# Designing a minibinder against a cupin domain-containing protein

The target was a cupin domain-containing protein from Actinomycetes.

Target sequence: MGDLFEESVNGSPAVNRFVDTIGFSFGVDARKSRLTPKSFDHLEVFLGVLEPYGSTGVEPYSHGDSEELLLVIDGEVEATVGDQTFHLSALDSLPYSSSKAHRVAESAGEQATVLWAIAPPSY

Starting binder: SEEEIEEKKAEVRELARQGQVSEAVFLGMRAAFALRKAGEKEAAKEFLYELIEIVESDEKLSPEERERLLSMIERNLAQ

The predicted pose of the binder on its target:
Amino acid sequence: MGDLFEESVNGSPAVNRFVDTIGFSFGVDARKSRLTPKSFDHLEVFLGVLEPYGSTGVEPYSHGDSEELLLVIDGEVEATVGDQTFHLSALDSLPYSSSKAHRVAESAGEQATVLWAIAPPSY
Amino acid sequence: SEEEIEEKKAEVRELARQGQVSEAVFLGMRAAFALRKAGEKEAAKEFLYELIEIVESDEKLSPEERERLLSMIERNLAQ
Repeated sequence: MGDLFEESVNGSPAVNRFVDTIGFSFGVDARKSRLTPKSFDHLEVFLGVLEPYGSTGVEPYSHGDSEELLLVIDGEVEATVGDQTFHLSALDSLPYSSSKAHRVAESAGEQATVLWAIAPPSY
Repeated sequence: SEEEIEEKKAEVRELARQGQVSEAVFLGMRAAFALRKAGEKEAAKEFLYELIEIVESDEKLSPEERERLLSMIERNLAQ
């Protein structure tokens, strides 16, 4: 068995192919996949897919104390951060602290794809 | 089935009674989407109208929250 860890880490970047990505269910009618290696110390990025009116969960949540960016790749979502609610459509983004309670829900009745970038990693 | 529809309506009403109106709306929207996908268009509309009634009659929603929830429901009705 070759040393796959060393080759991946030492500078041969590899494409994440979406068809090969194992995502996990989370929240309600939603799934996410990690896009960054767990070995990254400064950045983590997740891709999220929310089915119609699906969400990160019934209740807002928080994690760590990191800078977080929500970006909508496709579709529309409602994002709640603290006591404020925002509507986002494709290519809109919302920065916030991961320590504030937050929740994201699909809001237009069609699958939405989102990205979360978190620095430093707090998942 | 009509039994599943009534069970979902009861869940929606219970959440609204507990003051969880936003959660009730999202649950109802998911139910309406499933009904529409199954070809049950009139049942889906009935759900959406019930959600409008819940949002309009709730006394604790802020005007901004009420407007956002109604807009979401009404956009779905227009589809």

Every structure and outcome described here is a computed prediction that has not been verified by measurement.

## The binder's second helix

E23R+F33Y was flagged as probably a looser binder than the starting design, which served as the first incumbent. The replacements reversed a charge and added a hydroxyl to an aromatic ring, both on helix 2. Neither design settled into a reliable position on the target, so contacts could not explain the difference.

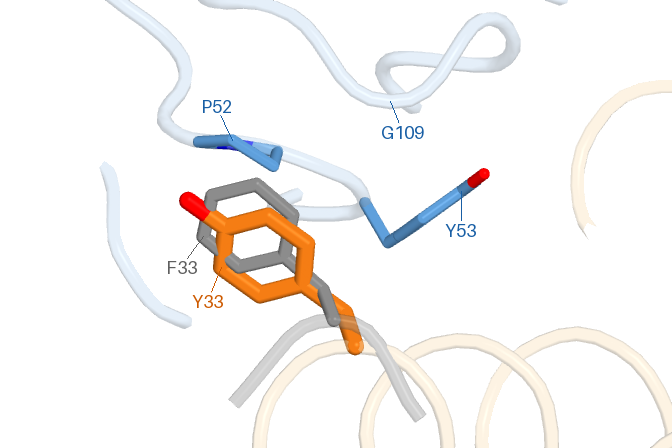
F33Y near target P52, Y53 and G109, with the old side chain in gray, the new one in orange and target residues in blue. Each close-up shows one of several predicted models, with close polar atoms joined by dashes; the description keeps to bonds found in a majority of the models.

The E23D mutant was predicted to compromise affinity. Aspartate kept the negative charge but shortened its reach by one carbon. The binding arrangement remained uncertain, and the starting design was retained.

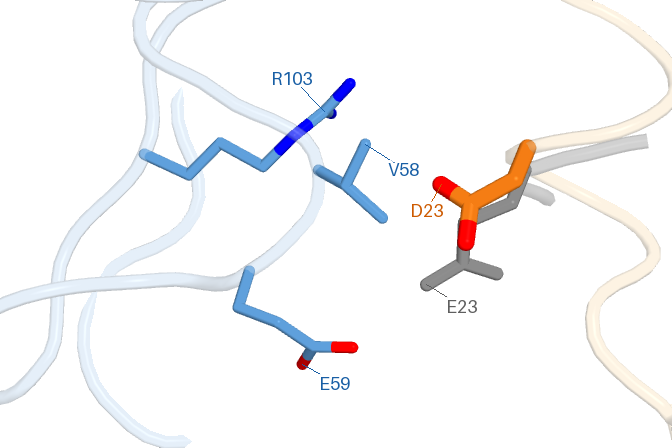
E23D near target V58, E59 and R103.

For R30Y+F33I, the computed effect on binding was unfavorable. This mutant traded a positive charge for a ring at position 30, and a ring for a branched hydrophobic side chain at 33. With no dependable placement on the target, the cause stayed unclear.

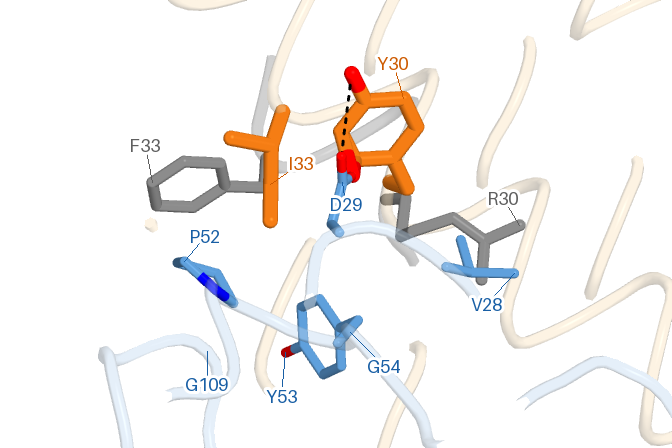
R30Y+F33I near target V28, D29, P52 and Y53.

F26Y came out as probably tighter than the incumbent, and the binder now had a well-defined pose. Its Y26 lay against target Y53 and A105 and formed a hydrogen bond with target E78, on a strand. Tyrosine differs from phenylalanine only by a hydroxyl, so that bond plausibly fixed the position of an otherwise nonspecific hydrophobic contact. This mutant became the incumbent.

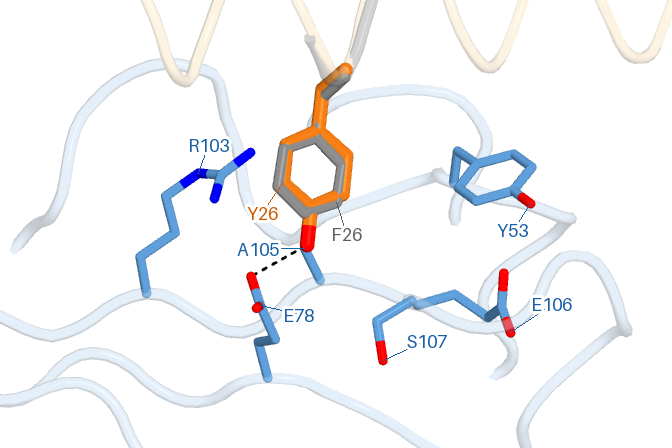
F26Y near target Y53, E78, A105 and S107.

## Helices 2 and 4 across the target's loops and strands

The R30V+R68Y mutant was expected to reduce affinity. In the incumbent, binder R30 rested on target loop residues V28 and Y53 and hydrogen-bonded to the Y53 backbone. Binder R68, on helix 4, lay over target E78 and T85 and made a salt bridge with E78. With both arginines replaced, the pose became uncertain, and the blame could not be divided from this mutant alone.

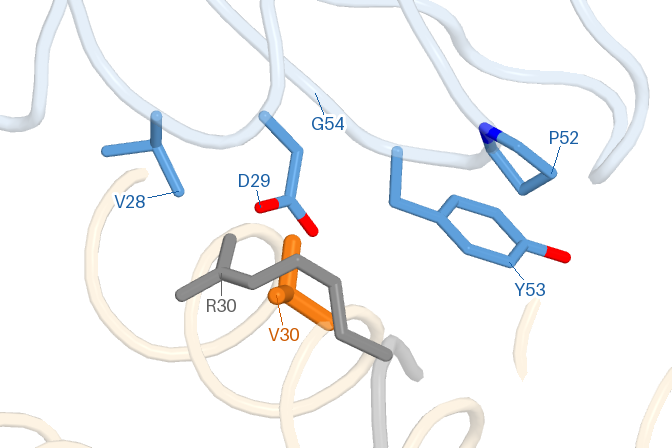
R30V near target V28, D29 and Y53.

R68Y by itself had a strongly unfavorable predicted effect on binding, and again left no reliable pose. A neutral tyrosine cannot form a salt bridge, which suggested that this incumbent depended on the charge pairing with target E78.

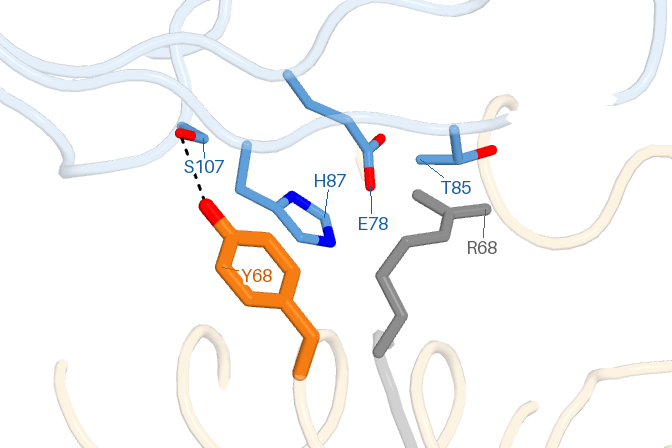
R68Y near target E78, T85, H87 and S107.

R30V alone was flagged as probably looser than the incumbent. Valine still touched target V28 and Y53, but its side chain could not hydrogen-bond to the backbone. Elsewhere, binder L15 gained contact with target V58, while binder Y26 left target Y53, binder M72 left target S107, and binder R75 lost its salt bridge with target E76. In this setting, the shorter side chain apparently shifted the binder at a net cost.

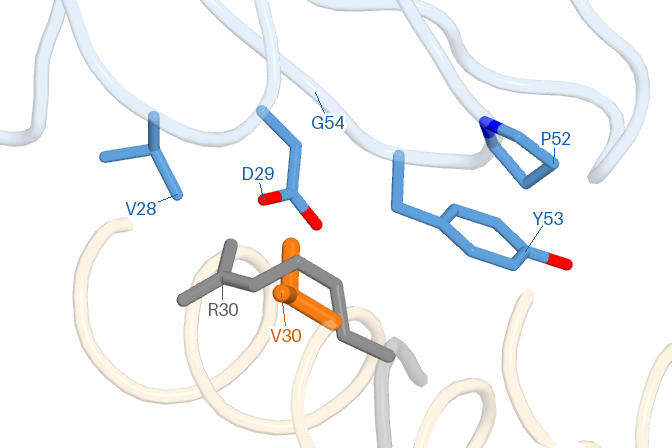
R30V near target V28, D29, P52 and Y53.

The F33V+R68Y mutant lowered the modelled affinity. Binder F33 had covered target P52 and Y53, and valine offered less surface. No clear pose emerged, but R68Y had already produced that result unaided, so little could be concluded about V33.

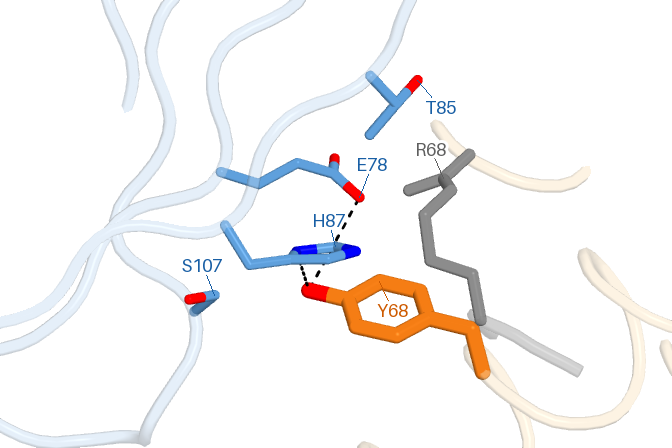
R68Y near target E78, T85 and H87.

For A38M+R68Y, the predicted effect on binding was strongly unfavorable. Binder A38, on helix 2, had made no lasting contact with the target. The mutant could not be placed reliably, so the larger methionine evidently did not offset the loss of R68 here.

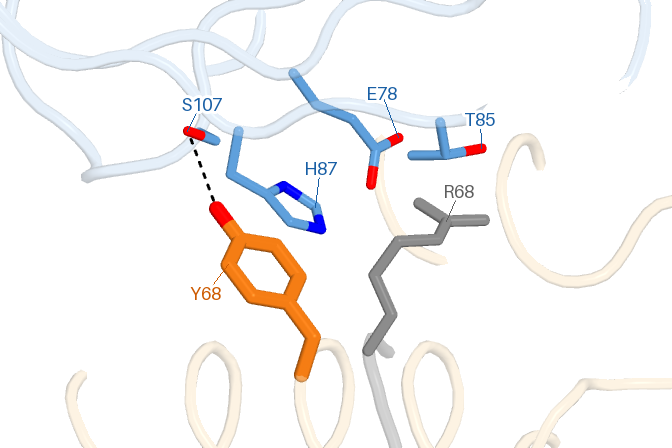
R68Y beside target E78, H87 and S107.

## Around target Y53

M29F+F33R was probably far looser than the incumbent. Binder M29 and F33 had both leaned on target Y53, with F33 also reaching target P52. The mutant put a rigid ring and a charge against this largely nonpolar patch, and its pose was no longer defined. Poor shape, poor chemistry or both could have been responsible.

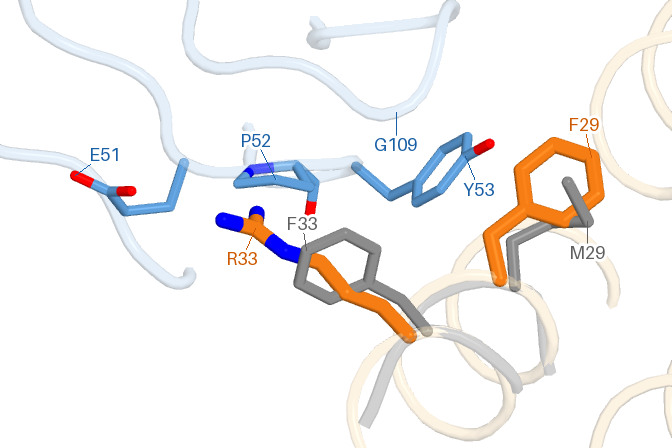
M29F+F33R laid onto the earlier design's pose, near target E51, P52 and Y53.

The R30K mutant was predicted to compromise affinity severely, and it had no dependable pose. Lysine preserved the positive charge, so charge alone did not account for what R30 contributed. Arginine's longer reach and flat guanidinium group may have been better suited to lying on target V28 and Y53 while bonding to the backbone.

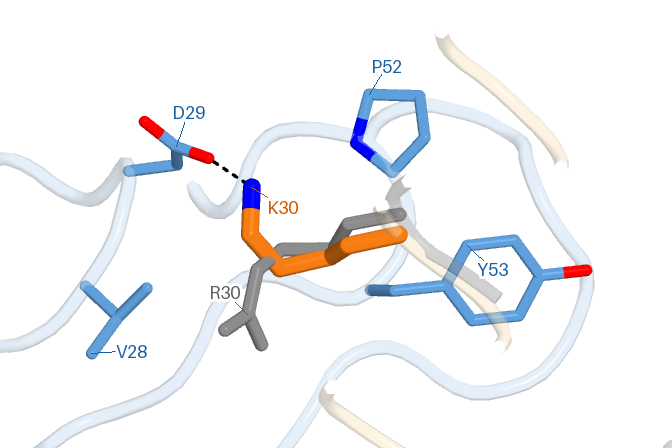
R30K near target V28, D29, P52 and Y53.

For F33V+N76D, the computed effect on binding was favorable. Binder V33 kept the contacts with target P52 and Y53, showing that an aromatic ring was not required there. On helix 4, D76 hydrogen-bonded to target Y53 as N76 had, and a carboxylate may be the stronger acceptor for a tyrosine hydroxyl. Binder R30 also came to rest against target D29. Neither replacement was tested alone, and both passed into the new incumbent.

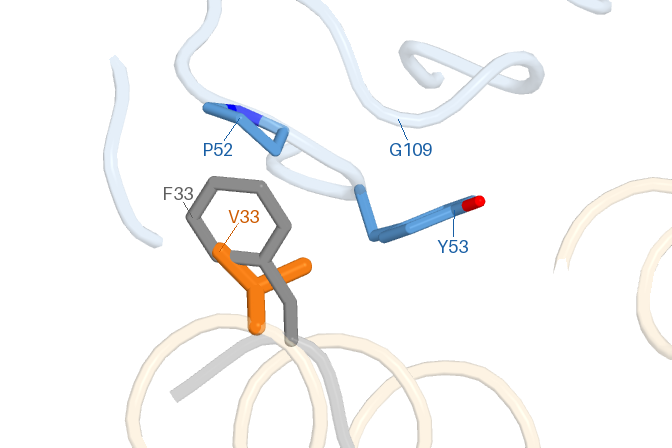
F33V near target P52, Y53 and G109.

R30Y was flagged as probably much looser than this incumbent, in which R30 also made a salt bridge with target D29. Tyrosine touched target V28 and D29 but gave up that bridge and all contact with target Y53. Binder L15 reached target V58 and binder Q20 hydrogen-bonded to target E59, while binder R75 parted from target E76. The bulky ring seemed to sacrifice arginine's polar bonds without preserving its hold on Y53.

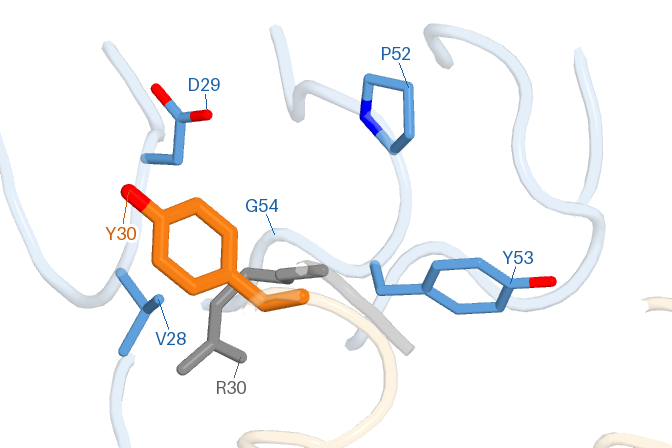
R30Y near target V28, D29 and Y53.

The M72Q+R75E mutant sharply reduced the predicted affinity. On helix 4, binder M72 had bridged target Y53 and S107, and binder R75 had paired with target E76. Glutamine made a hydrophobic contact polar, while glutamate brought a negative charge toward an acidic residue. Either could explain why a reliable pose was lost.

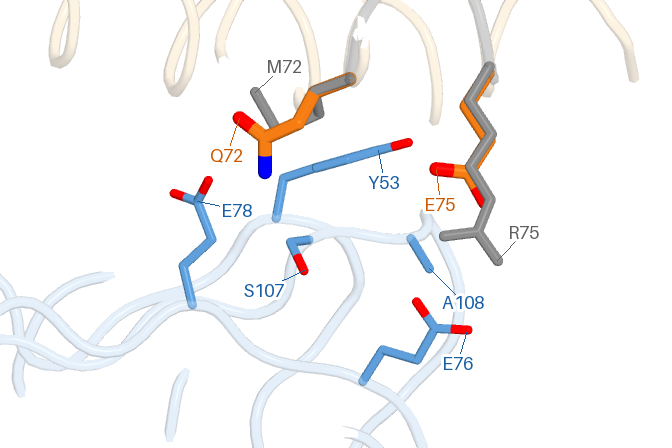
M72Q+R75E laid onto the earlier design's pose, near target Y53, E76 and S107.

For R30V+A38M, the predicted effect on binding was favorable. Binder V30 gave up the salt bridge with target D29 and the backbone hydrogen bond but, unlike Y30, stayed against both target V28 and Y53. Binder L15 met target V58, binder Q20 bonded to target E59, and binder D76 settled against target Y53, although the bridge from binder R75 to target E76 was lost. M38 made no lasting target contact.

R30V had fared worse earlier, so its value apparently depended on its surroundings: M38, the inherited V33 and D76, or some combination. Both replacements were carried forward.

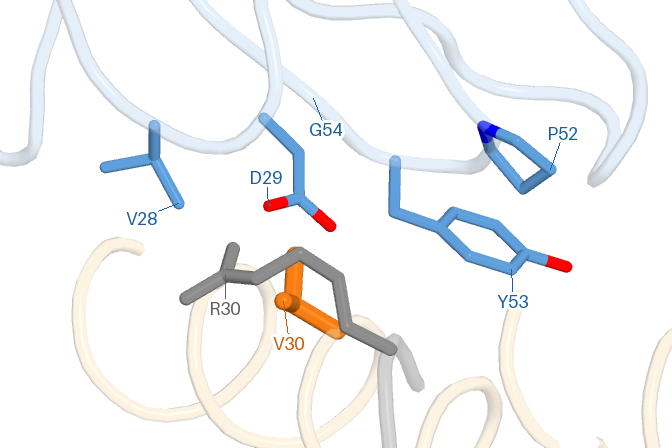
R30V near target V28, P52, Y53 and G54.

## Around target E78

Y49R+R68Y came out as probably tighter than the incumbent. Position 49, on helix 3, had no persistent target contact before or after. Binder Y68 lost the salt bridge with target E78 and the contact with target T85, but lay against target E78, H87 and S107 and hydrogen-bonded to S107. Binder S22 gained a hydrogen bond to target E78, and binder Y26 reached target S107. On the other hand, binder E65 approached the like-charged target E78, binder Q20 released target E59, and binder V33 left target P52.

Every earlier mutant containing R68Y had been predicted to bind less well. The intervening replacements may have positioned helix 4 so that the ring could fit, or R49 may have helped indirectly. The pair was kept.

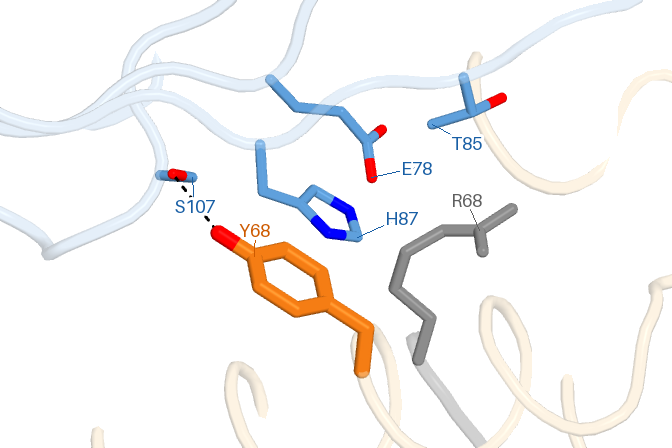
R68Y among target E78, T85, H87 and S107.

The Y26E mutant was expected to weaken binding greatly. Binder Y26 had hydrogen-bonded to target E78 while resting on target E78, A105 and S107. Glutamate removed the ring and set one carboxylate near another, and the pose became uncertain. Together with F26Y, this suggested that the site rewarded both an aromatic surface and a hydrogen-bond donor.

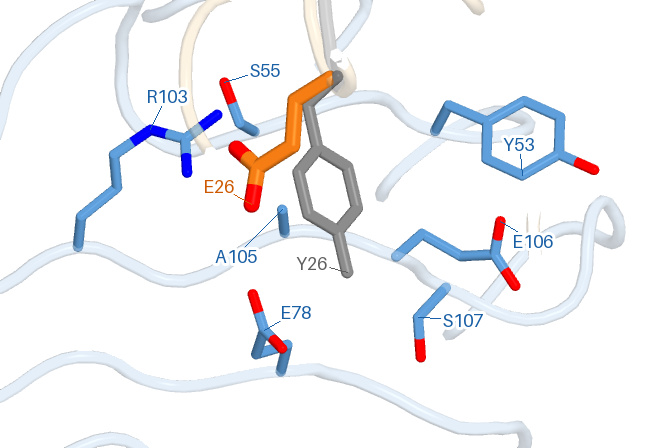
Y26E laid onto the earlier design's pose, near target E78, R103, A105 and S107.

## Helices 1 and 2 beside the target's loops

For E11I, the computed effect on binding was favorable. Binder E11, on helix 1, had only grazed target V58, and isoleucine made no consistent target contact, so the contacts did not explain the gain. Removing a negative charge near an acidic target loop was one possible cause. This mutant became the incumbent.

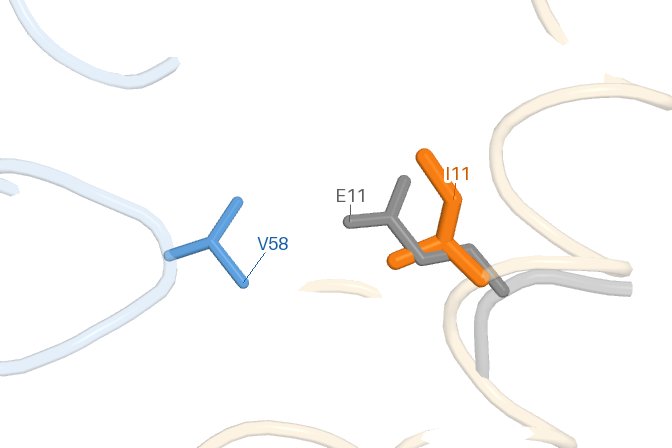
E11I near target V58.

M29R was flagged as probably far looser than the incumbent. Binder M29 had lain against target Y53, and with arginine there the binder had no reliable pose. Burying a charge at this contact was likely costly. Given the earlier M29F+F33R result, a flexible, nonpolar side chain seemed the best supported choice, and M29 stayed.

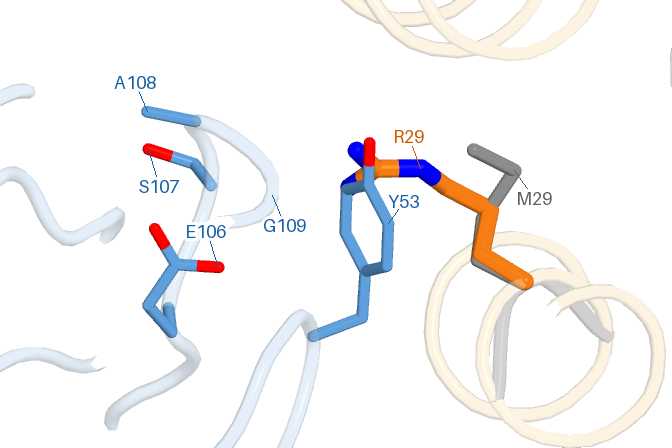
M29R laid onto the earlier design's pose, near target Y53, E106 and S107.

## The interface as a whole

The best design carried E11I+F26Y+R30V+F33V+A38M+Y49R+R68Y+N76D. It had a confidently modelled interface and was predicted to bind far better than the starting design.

Final binder: SEEEIEEKKAIVRELARQGQVSEAVYLGMVAAVALRKMGEKEAAKEFLRELIEIVESDEKLSPEEREYLLSMIERDLAQ

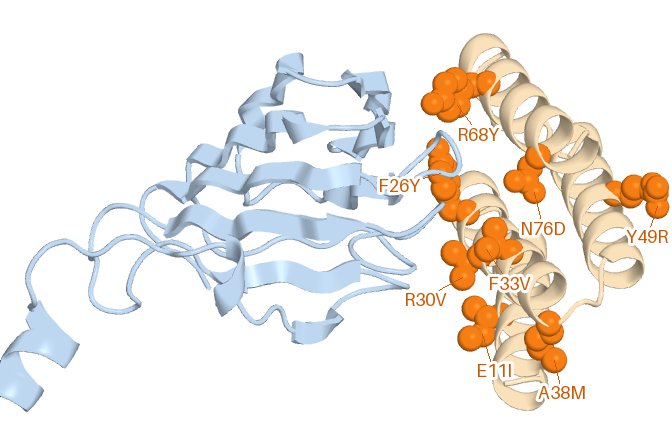
The whole final complex, with the target in pale blue, the binder in pale orange and side chains that differ from the start as orange spheres.

The predictions favored a binder that enclosed target Y53 with nonpolar side chains, here M29, V30, V33 and M72, and offered it a hydrogen-bond acceptor at position 76. Binder L15, L27 and V30 extended this hydrophobic surface over target V28 and V58, while binder E23 lay against target P60 and R103.

Around target E78, they favored hydrogen-bond donors and aromatic rings. Tyrosine at binder position 26 covered target E78, A105 and S107, and binder S22 bonded to E78. Binder Y68 and R75 hydrogen-bonded to target S107, the latter through its backbone, and binder E65 bonded to target H87. Positions 30 and 68 depended on context: arginine was preferred early, and valine and tyrosine were favored only alongside other replacements.

The predictions argued against glutamate at binder position 26, arginine at 29, and lysine or tyrosine at 30. They also disfavored combining a polar residue at 72 with an acidic one at 75.